The binder, a nanobody, covered a largely helical surface of an HMG box domain-containing protein from Chlorella ohadii. That surface ran from a basic patch near the N-terminus across a stretch rich in alanine, methionine and aromatic side chains. All structures and binding outcomes here were predictions, and none was tested by experiment.

Target sequence: MRLPAEKEAAREAAREVQTKWRANMSPAEKEAYREAMNEAQRTYRVNMSPAEKEAMNEARRDKRVNMSPAEKEAYREADRNKKKARTH

Starting nanobody: QVQLQESGGGLVQPGGSLRLSCAASGSVFSIYFMGWYRQAPGKQRELVAAIISDSFTRYADSVKGRFTISRDNAKNTVYLQMNSLKPEDTAVYYCTAITFPDNELYWGQGTQVTVSS

Co-folded model of the target and the binder:
């Protein structure tokens, strides 16, 4: 199991490799990279444990429930202005 | 955690061939990038070949036309076919992988390749 500092060093090393690797990609290579990332995400999702899937679902629910009052008010204000503009 | 296990190194005469393998295993994750680096005594570690897919590979100039990287996604295994080997290919060869979603770089322990008469 990696320590936090070791995890960050491994991510930094990966970013350096990725930046160099992705330089001067052709259109075909850009497509292949996008496809590979989509496949990696699909494989990760398929291999999740039930506990990991449940944790992800709870995070999604919490995000929806925690919409701020400001976000709600911005939506209402936009709707009021839309109706006002329509009557003219 | 990911473990990378290299195999296939050894002693070979100039002009010979070797096939390196590296299998990835470990906890829940996926691997989108695999590759091979090498380090000769007194030199810096250098990229030899890397693969994302059959349509996205990269090679060091010194090995183009002689080495071929390939990948078996079902086995999480990367291969390096090394043909027309030269003494300057002598090095410890390291497998590497980058994981999704953590985007962490992993290294194997290395396998020795020696090209000598």
């Amino acid at each position: 199991m990696r320590l936090p500092a070791e995890k960050e060093a491994a991510r930094e090393a990966a970013r350096e490799v990725q930046t160099k690797w992705r330089a001067n990609m052709s259109p075909a290579e850009k497509e292949a990279y996008r496809e590979a990332m989509n496949e990696a995400q699909r494989t990760y999702r398929v291999n999740m444990s039930p506990a990991e899937k449940e944790a992800m679902n709870e995070a999604r629910r919490d995000k929806r429930v925690n919409m701020s009052p400001a976000e709600k008010e911005a939506y209402r204000e936009a709707d009021r202005n839309k109706k006002k503009a329509r009557t003219h | 955690q990911v473990q990378l296990q290299e195999s296939g190194g050894g002693l070979v005469q100039p002009g010979g061939s070797l096939r390196l393998s590296c299998a990835a295993s470990g906890s829940v994750f996926s691997i989108y990038f695999m590759g091979w680096y090498r380090q000769a005594p007194g030199k810096q570690r250098e990229l030899v070949a890397a693969i994302i897919s059959d349509s996205f590979t990269r090679y060091a100039d010194s090995v183009k036309g002689r080495f071929t990287i390939s990948r078996d996604n079902a086995k999480n295994t990367v291969y390096l076919q090394m043909n027309s080997l030269k003494p300057e290919d002598t090095a410890v060869y390291y497998c590497t992988a980058i994981t999704f979603p953590d985007n962490e770089l992993y290294w194997g322990q290395g396998t020795q390749v020696t090209v000598s008469s």

Residues were numbered sequentially along each chain, without an antibody numbering scheme. Each mutant was made from the best design so far, the parent sequence, and compared with it.

## Mutant 1: position 52

The first replacement was I to W at position 52, in CDR2, where isoleucine rested against the target's W21 and Y33. The predicted outcome was a large loss of binding. No reliable pose emerged, so the cause could only be guessed: the bulky indole may not have fitted in this setting.

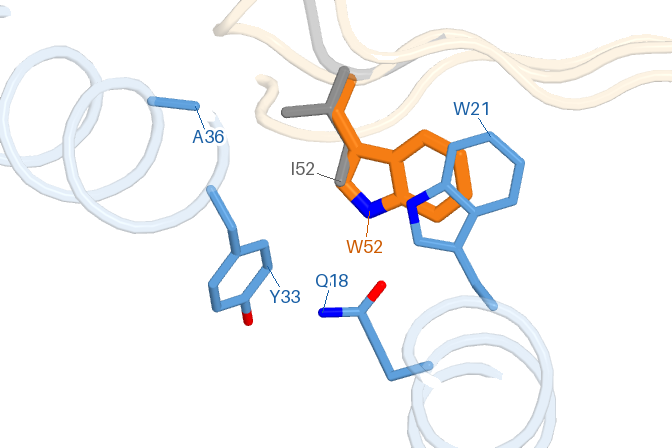
I to W at position 52, overlaid on the parent's pose near target Q18, W21, Y33 and A36, with the old side chain gray, the new one orange and target residues blue. Each close-up shows one of several predicted models, with close polar atoms joined by dashes; some don't hold up in repeat predictions, and the text doesn't count them.

## Mutant 2: positions 30, 52, 104 and 106

This mutant combined S to G at position 30, I to V at 52, E to G at 104 and Y to F at 106. The serine had hydrogen-bonded to the backbone of target A40, and the isoleucine had touched W21 and Y33. In CDR3, the glutamate had formed salt bridges with target R2, K7 and R11, and the tyrosine had leaned on R2.

The computed binding call was a large loss. The complex could not be placed with confidence. Removing the glutamate's charge was a plausible cause, but no replacement could be singled out.

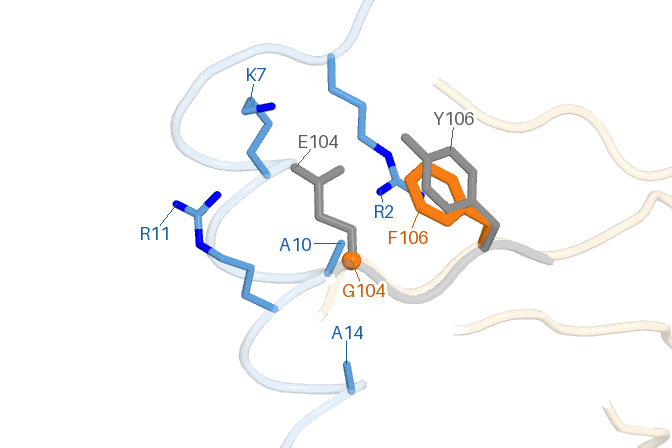
E to G at position 104 and Y to F at 106, overlaid on the parent's pose near target R2, K7 and R11.

## Mutant 3: position 101

In CDR3, P to N at position 101 replaced a proline that lay against target Y44. The modeled complex suggested tighter binding, and this mutant became the parent sequence.

The asparagine only grazed Y44. Elsewhere, binder R58 gained hydrogen bonds to the backbone of target W21 and A23, and binder F29 reached target N47, although binder Y32 lost its bond to target Q18. Releasing proline's backbone constraint may have let the whole nanobody settle differently.

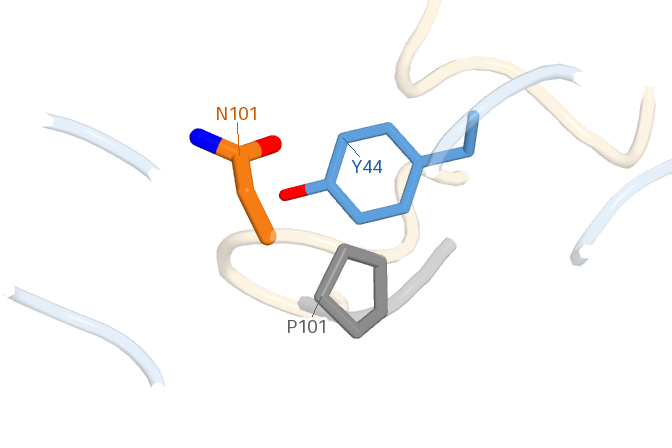
P to N at position 101, beside target Y44.

## Mutant 4: position 52

I to W at position 52 was tried in the new parent, whose isoleucine contacted target W21, Y33, A36 and M37. The mutant behaved in the prediction as a severely compromised binder.

The tryptophan hydrogen-bonded to target Q18 and kept W21 and Y33, but gave up A36 and M37. The pose shifted, separating binder F56 from target W21 and binder F29 from target N47. The ring apparently made room for itself at the expense of other contacts.

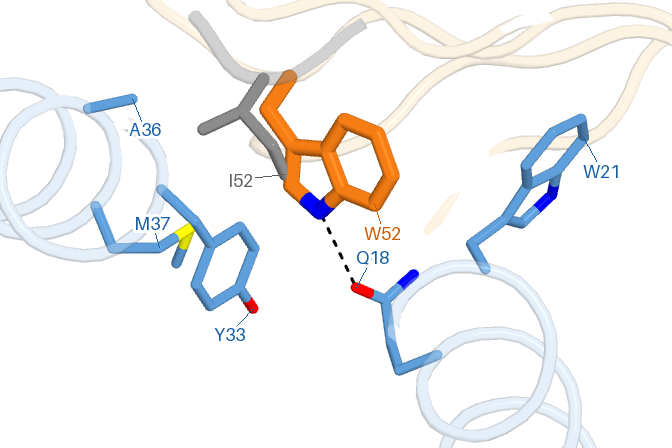
I to W at position 52, among target Q18, W21, Y33, A36 and M37.

## Mutant 5: position 56

F to M at position 56 removed a CDR2 ring that nestled among target W21, M25, E29, A32 and Y33. The thing to know about this replacement was that it weakened the predicted interaction.

Methionine no longer reached W21 or M25, and binder R58 lost its salt bridge to target E29. A flexible chain probably filled this site less well than a broad ring.

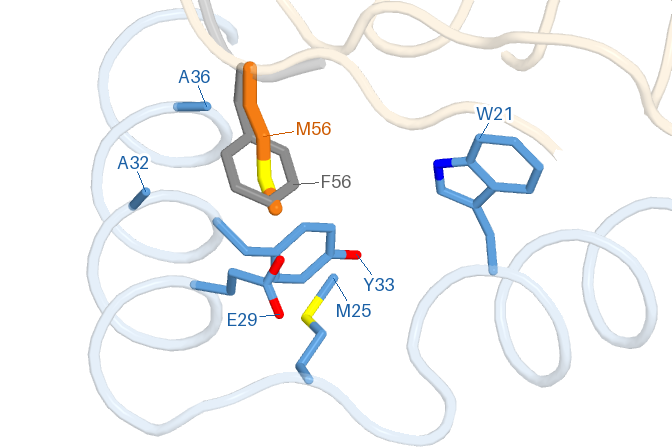
F to M at position 56, with target W21, M25, E29, A32, Y33 and A36.

## Mutant 6: position 30

In CDR1, S to D at position 30 changed a serine that by now sat against target Y44. The predicted outcome was a gain in binding, and the aspartate was carried forward.

It kept the Y44 contact, while binder F29 picked up target T43 and binder I98 lost target V17. No salt bridge appeared, and these small shifts did not clearly explain the gain.

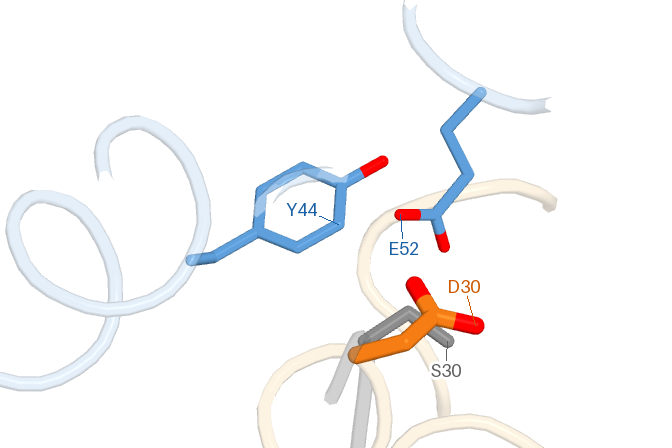
S to D at position 30, with target Y44 and E52.

## Mutant 7: position 52

I to W at position 52 was next made alongside the binder's D30 and N101, again replacing contacts with target W21, Y33, A36 and M37. The computed binding call was a large loss. No dependable pose was found, suggesting that this background did not accommodate the indole either.

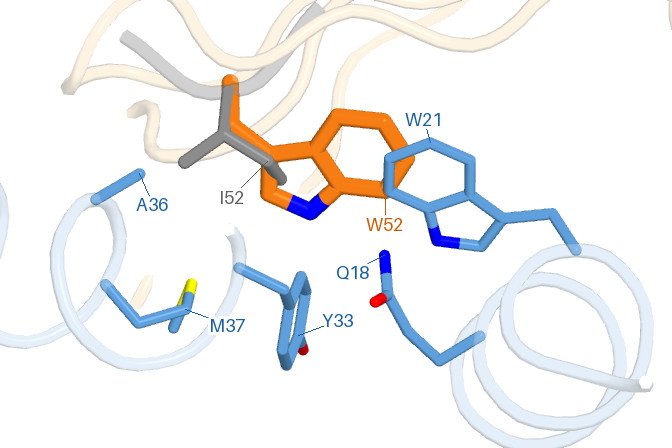
I to W at position 52, overlaid on the parent's pose near target Q18, W21, Y33, A36 and M37.

## Mutant 8: position 105

L to Q at position 105 altered a CDR3 leucine that covered target A13, A14 and V17, while its backbone hydrogen-bonded to target R2 and A10. The modeled complex suggested much looser binding.

The backbone bonds survived, but glutamine lost V17, and neighboring binder E104 lost its salt bridge to target K7. A polar amide was probably a poor match for this patch of alanine and valine.

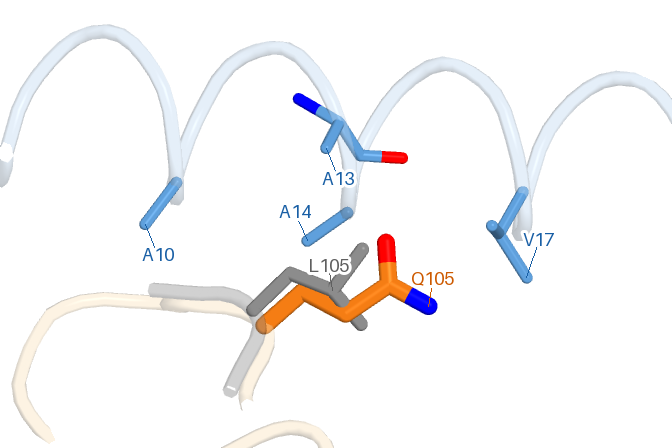
L to Q at position 105, against target A10, A13, A14 and V17.

## Mutant 9: position 56

F to H at position 56 exchanged the ring that touched target W21, M25, E29, A32, Y33 and A36. The mutant was predicted to behave as a far poorer binder. Its pose was unresolved, but the smaller, more polar imidazole may have been unable to supply phenylalanine's hydrophobic surface.

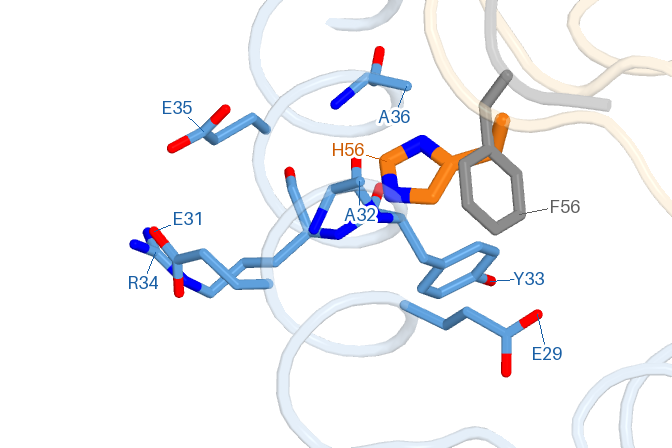
F to H at position 56, overlaid on the parent's pose near target E29, A32, Y33 and A36.

## Mutant 10: position 104

E to H at position 104 replaced the glutamate paired with target R2, K7 and R11. The main point was that it greatly weakened the predicted interaction.

Histidine hydrogen-bonded to R2 and the backbone of K7, but the salt bridges vanished, as did the bond from binder L105 to R2. Since this mutant isolated the position, it suggested that the basic patch needed a negative charge, for which hydrogen bonds were no substitute.

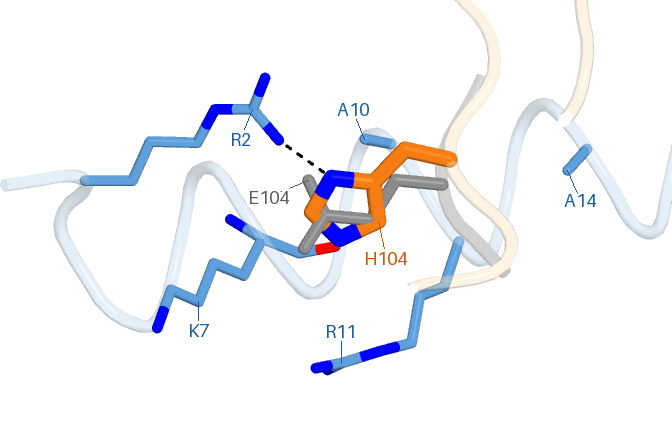
E to H at position 104, with target R2, K7, A10, R11 and A14.

## Mutant 11: positions 30, 33, 58 and 99

The replacements were D to S at position 30, F to V at 33, R to K at 58 and T to D at 99. The aspartate had touched target Y44, and the phenylalanine V17, Q18 and W21. The arginine had bonded to the backbone of target W21 and A23 and paired with E29, while the threonine had no steady partner.

The predicted outcome was a loss of binding. Valine retained only W21. Lysine kept the salt bridge but moved its backbone bond to target N24. Serine still met Y44, and the new aspartate found no partner. Thinner coverage around W21 may have contributed, as may undoing the earlier gain at position 30.

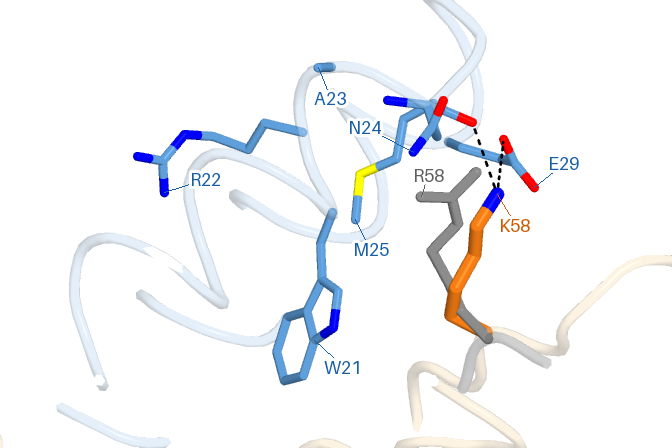
R to K at position 58, with target W21, R22, A23, N24, M25 and E29.

## Mutant 12: position 104

E to W at position 104 put an indole where glutamate had bridged to target R2, K7 and R11. The computed binding call was a large loss. The pose was too uncertain to read, but the result agreed with the histidine mutant: missing charge was the likely shared problem.

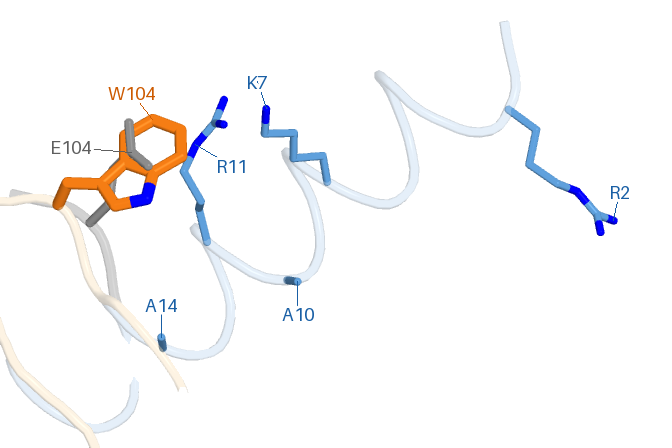
E to W at position 104, with target R2, K7, A10, R11 and A14.

## Mutant 13: positions 29, 30, 52 and 53

This mutant joined F to S at position 29 and D to G at 30 with I to W at 52 and S to N at 53. The phenylalanine had contacted target T43 and N47, and the aspartate Y44. The isoleucine had lain against target W21, Y33, A36 and M37, and the serine had just brushed A40.

The modeled complex suggested tighter binding, and all these replacements entered the parent sequence. Binder W52 hydrogen-bonded to target Q18 and lay against W21 and Y33, while binder N53 covered target A36 and A40. The shortened CDR1 residues hardly reached target Y44, which now hydrogen-bonded to binder N101.

Tryptophan had made the same contacts in mutant 4, so they alone could not explain the gain. Perhaps the smaller CDR1 side chains allowed room for adjustment while asparagine took over A36. Only the combination could be credited.

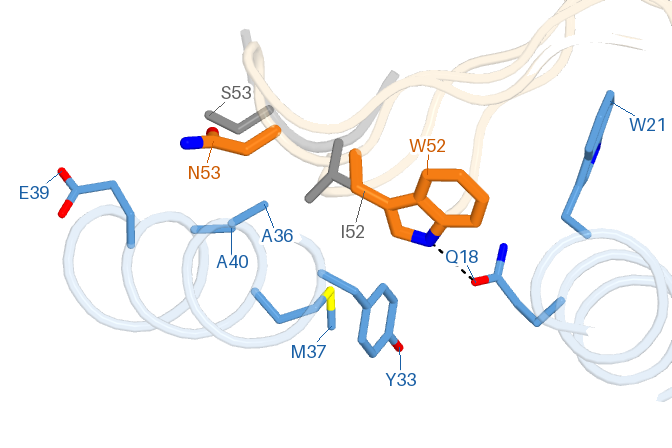
I to W at position 52 and S to N at 53, with target Q18, W21, Y33, A36 and A40.

## Mutant 14: positions 29, 30, 104 and 106

Here S to E at position 29 and G to I at 30 accompanied E to A at 104 and Y to D at 106. The CDR1 pair had scarcely met target Y44. The glutamate had engaged target R2, K7 and R11, and the tyrosine R2.

The mutant behaved in the prediction as a much weaker binder. Isoleucine reached Y44, but binder N101 lost its hold there. Alanine touched target A10 and R11 without salt bridges, and neither new acidic residue found a steady partner. Charge placed nearby apparently could not stand in for position 104, though the other replacements may also have hurt.

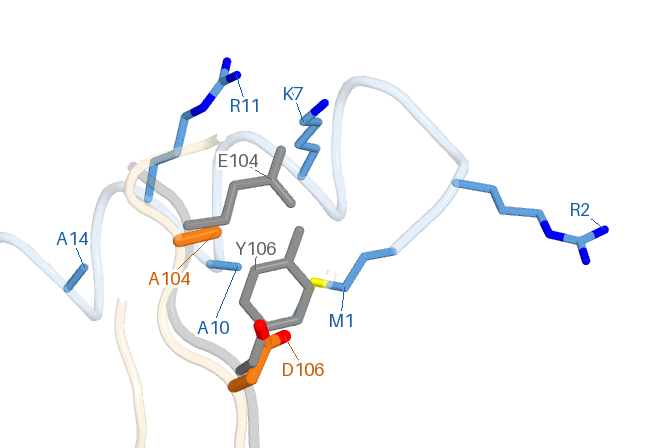
E to A at position 104 and Y to D at 106, with target R2, K7, A10 and R11.

## Mutant 15: positions 52, 53, 58 and 105

W to I at position 52 and N to S at 53 were combined with R to K at 58 and L to E at 105. The tryptophan had contacted target Q18, W21 and Y33, and the asparagine A36 and A40. The arginine had held target W21, and the leucine A13, A14 and V17.

The thing to know was that this set sharply weakened the predicted interaction. Isoleucine met target Y33, A36 and M37 without bonding to Q18, serine skimmed A40, and lysine paired with target E29. Glutamate lost V17, as glutamine had, making a polar residue at position 105 one likely contributor among several.

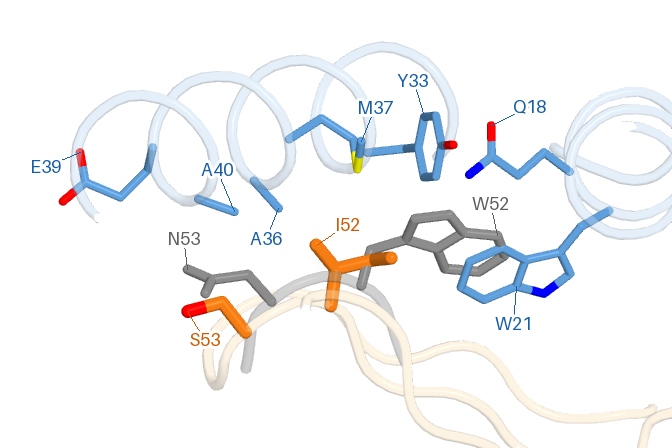
W to I at position 52 and N to S at 53, with target Q18, W21, Y33, A36, M37 and A40.

## Mutant 16: position 32

Y to M at position 32 removed a CDR1 tyrosine that rested on target M37. The predicted outcome was a large loss of binding. No trustworthy pose remained. So modest a contact hardly explained the effect, and the ring may also have supported the binder's loops.

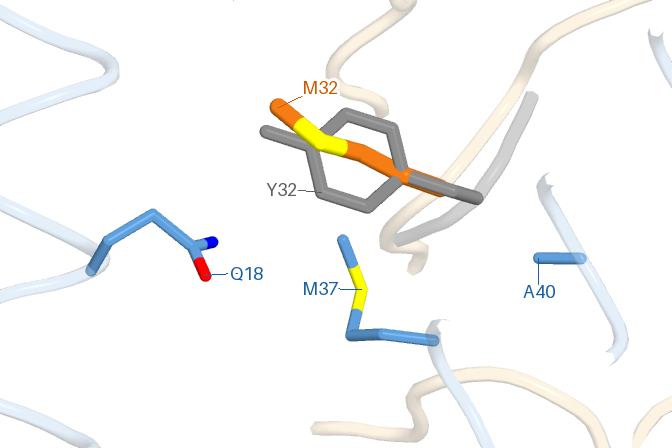
Y to M at position 32, overlaid on the parent's pose near target Q18, M37 and A40.

## Mutant 17: position 56

F to I at position 56 replaced the ring lying against target M25, E29, A32 and Y33. The computed binding call was a large loss, with no settled pose. Together with methionine and histidine, this suggested that neither hydrophobicity nor aromaticity alone sufficed, and that the site preferred a large, flat, nonpolar group.

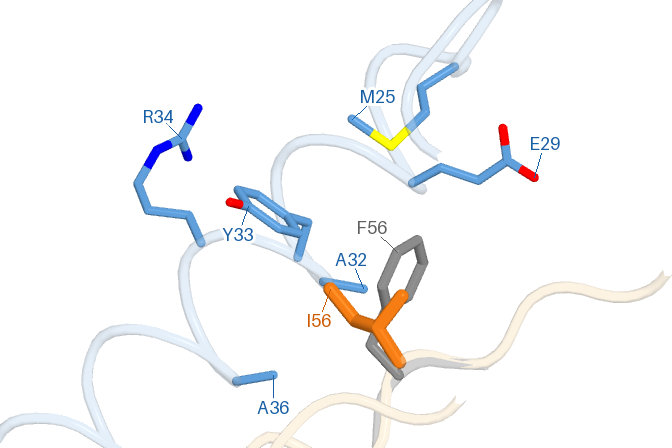
F to I at position 56, overlaid on the parent's pose near target M25, E29, A32 and Y33.

## Mutant 18: positions 59, 100, 101 and 104

The replacements were Y to H at position 59, F to Q at 100, N to W at 101 and E to W at 104. The tyrosine had only grazed target W21, whereas the phenylalanine had spanned M37, A40, Q41 and Y44. The asparagine had bonded to target Y44, and the glutamate to the basic patch.

The modeled complex suggested much looser binding. No pose was convincing. Tryptophan at position 104 had already been very costly alone, so little could be learned about the other replacements.

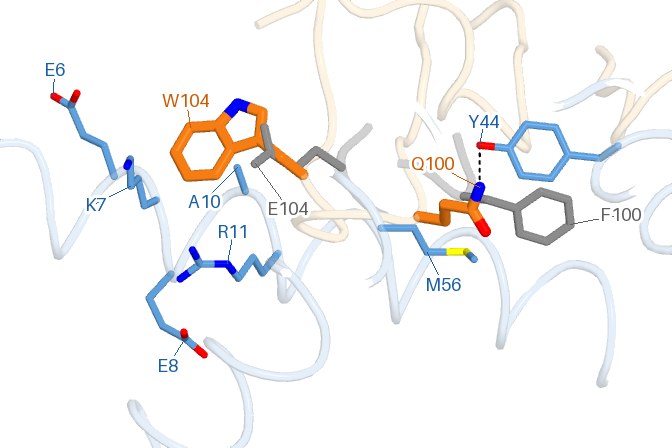
F to Q at position 100 and E to W at 104, with target K7, A10, R11 and Y44.

## What the target wanted

The best design was mutant 13, which had a confidently modeled interface and was predicted to bind far better than the start. It carried the new residues S29, G30, W52, N53 and N101.

Final nanobody: QVQLQESGGGLVQPGGSLRLSCAASGSVSGIYFMGWYRQAPGKQRELVAAIWNDSFTRYADSVKGRFTISRDNAKNTVYLQMNSLKPEDTAVYYCTAITFNDNELYWGQGTQVTVSS

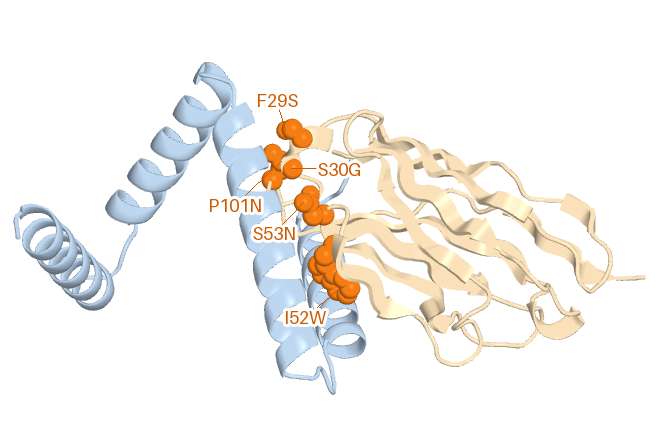
The whole final complex, with the target pale blue, the binder pale orange and side chains that differ from the start as orange spheres.

The predictions favored a negative charge at binder position 104, facing target R2, K7 and R11, beside a nonpolar leucine at 105 covering target A13, A14 and V17. They favored phenylalanine at binder position 56, against target M25, A32 and Y33, and tyrosine at 32, against target M37. Near target Y44, asparagine at binder position 101 was preferred to proline. Binder F33 and R58 on target W21, and binder F100 between target M37 and Y44, also carried the interface, but were never varied alone.

The changes to avoid, by these predictions, were removing the charge at position 104, making 105 polar, and giving up the native rings at 32 or 56. Tryptophan at 52 was disfavored whenever it was introduced alone, and was favored only in the company of small residues at 29 and 30 and asparagine at 53.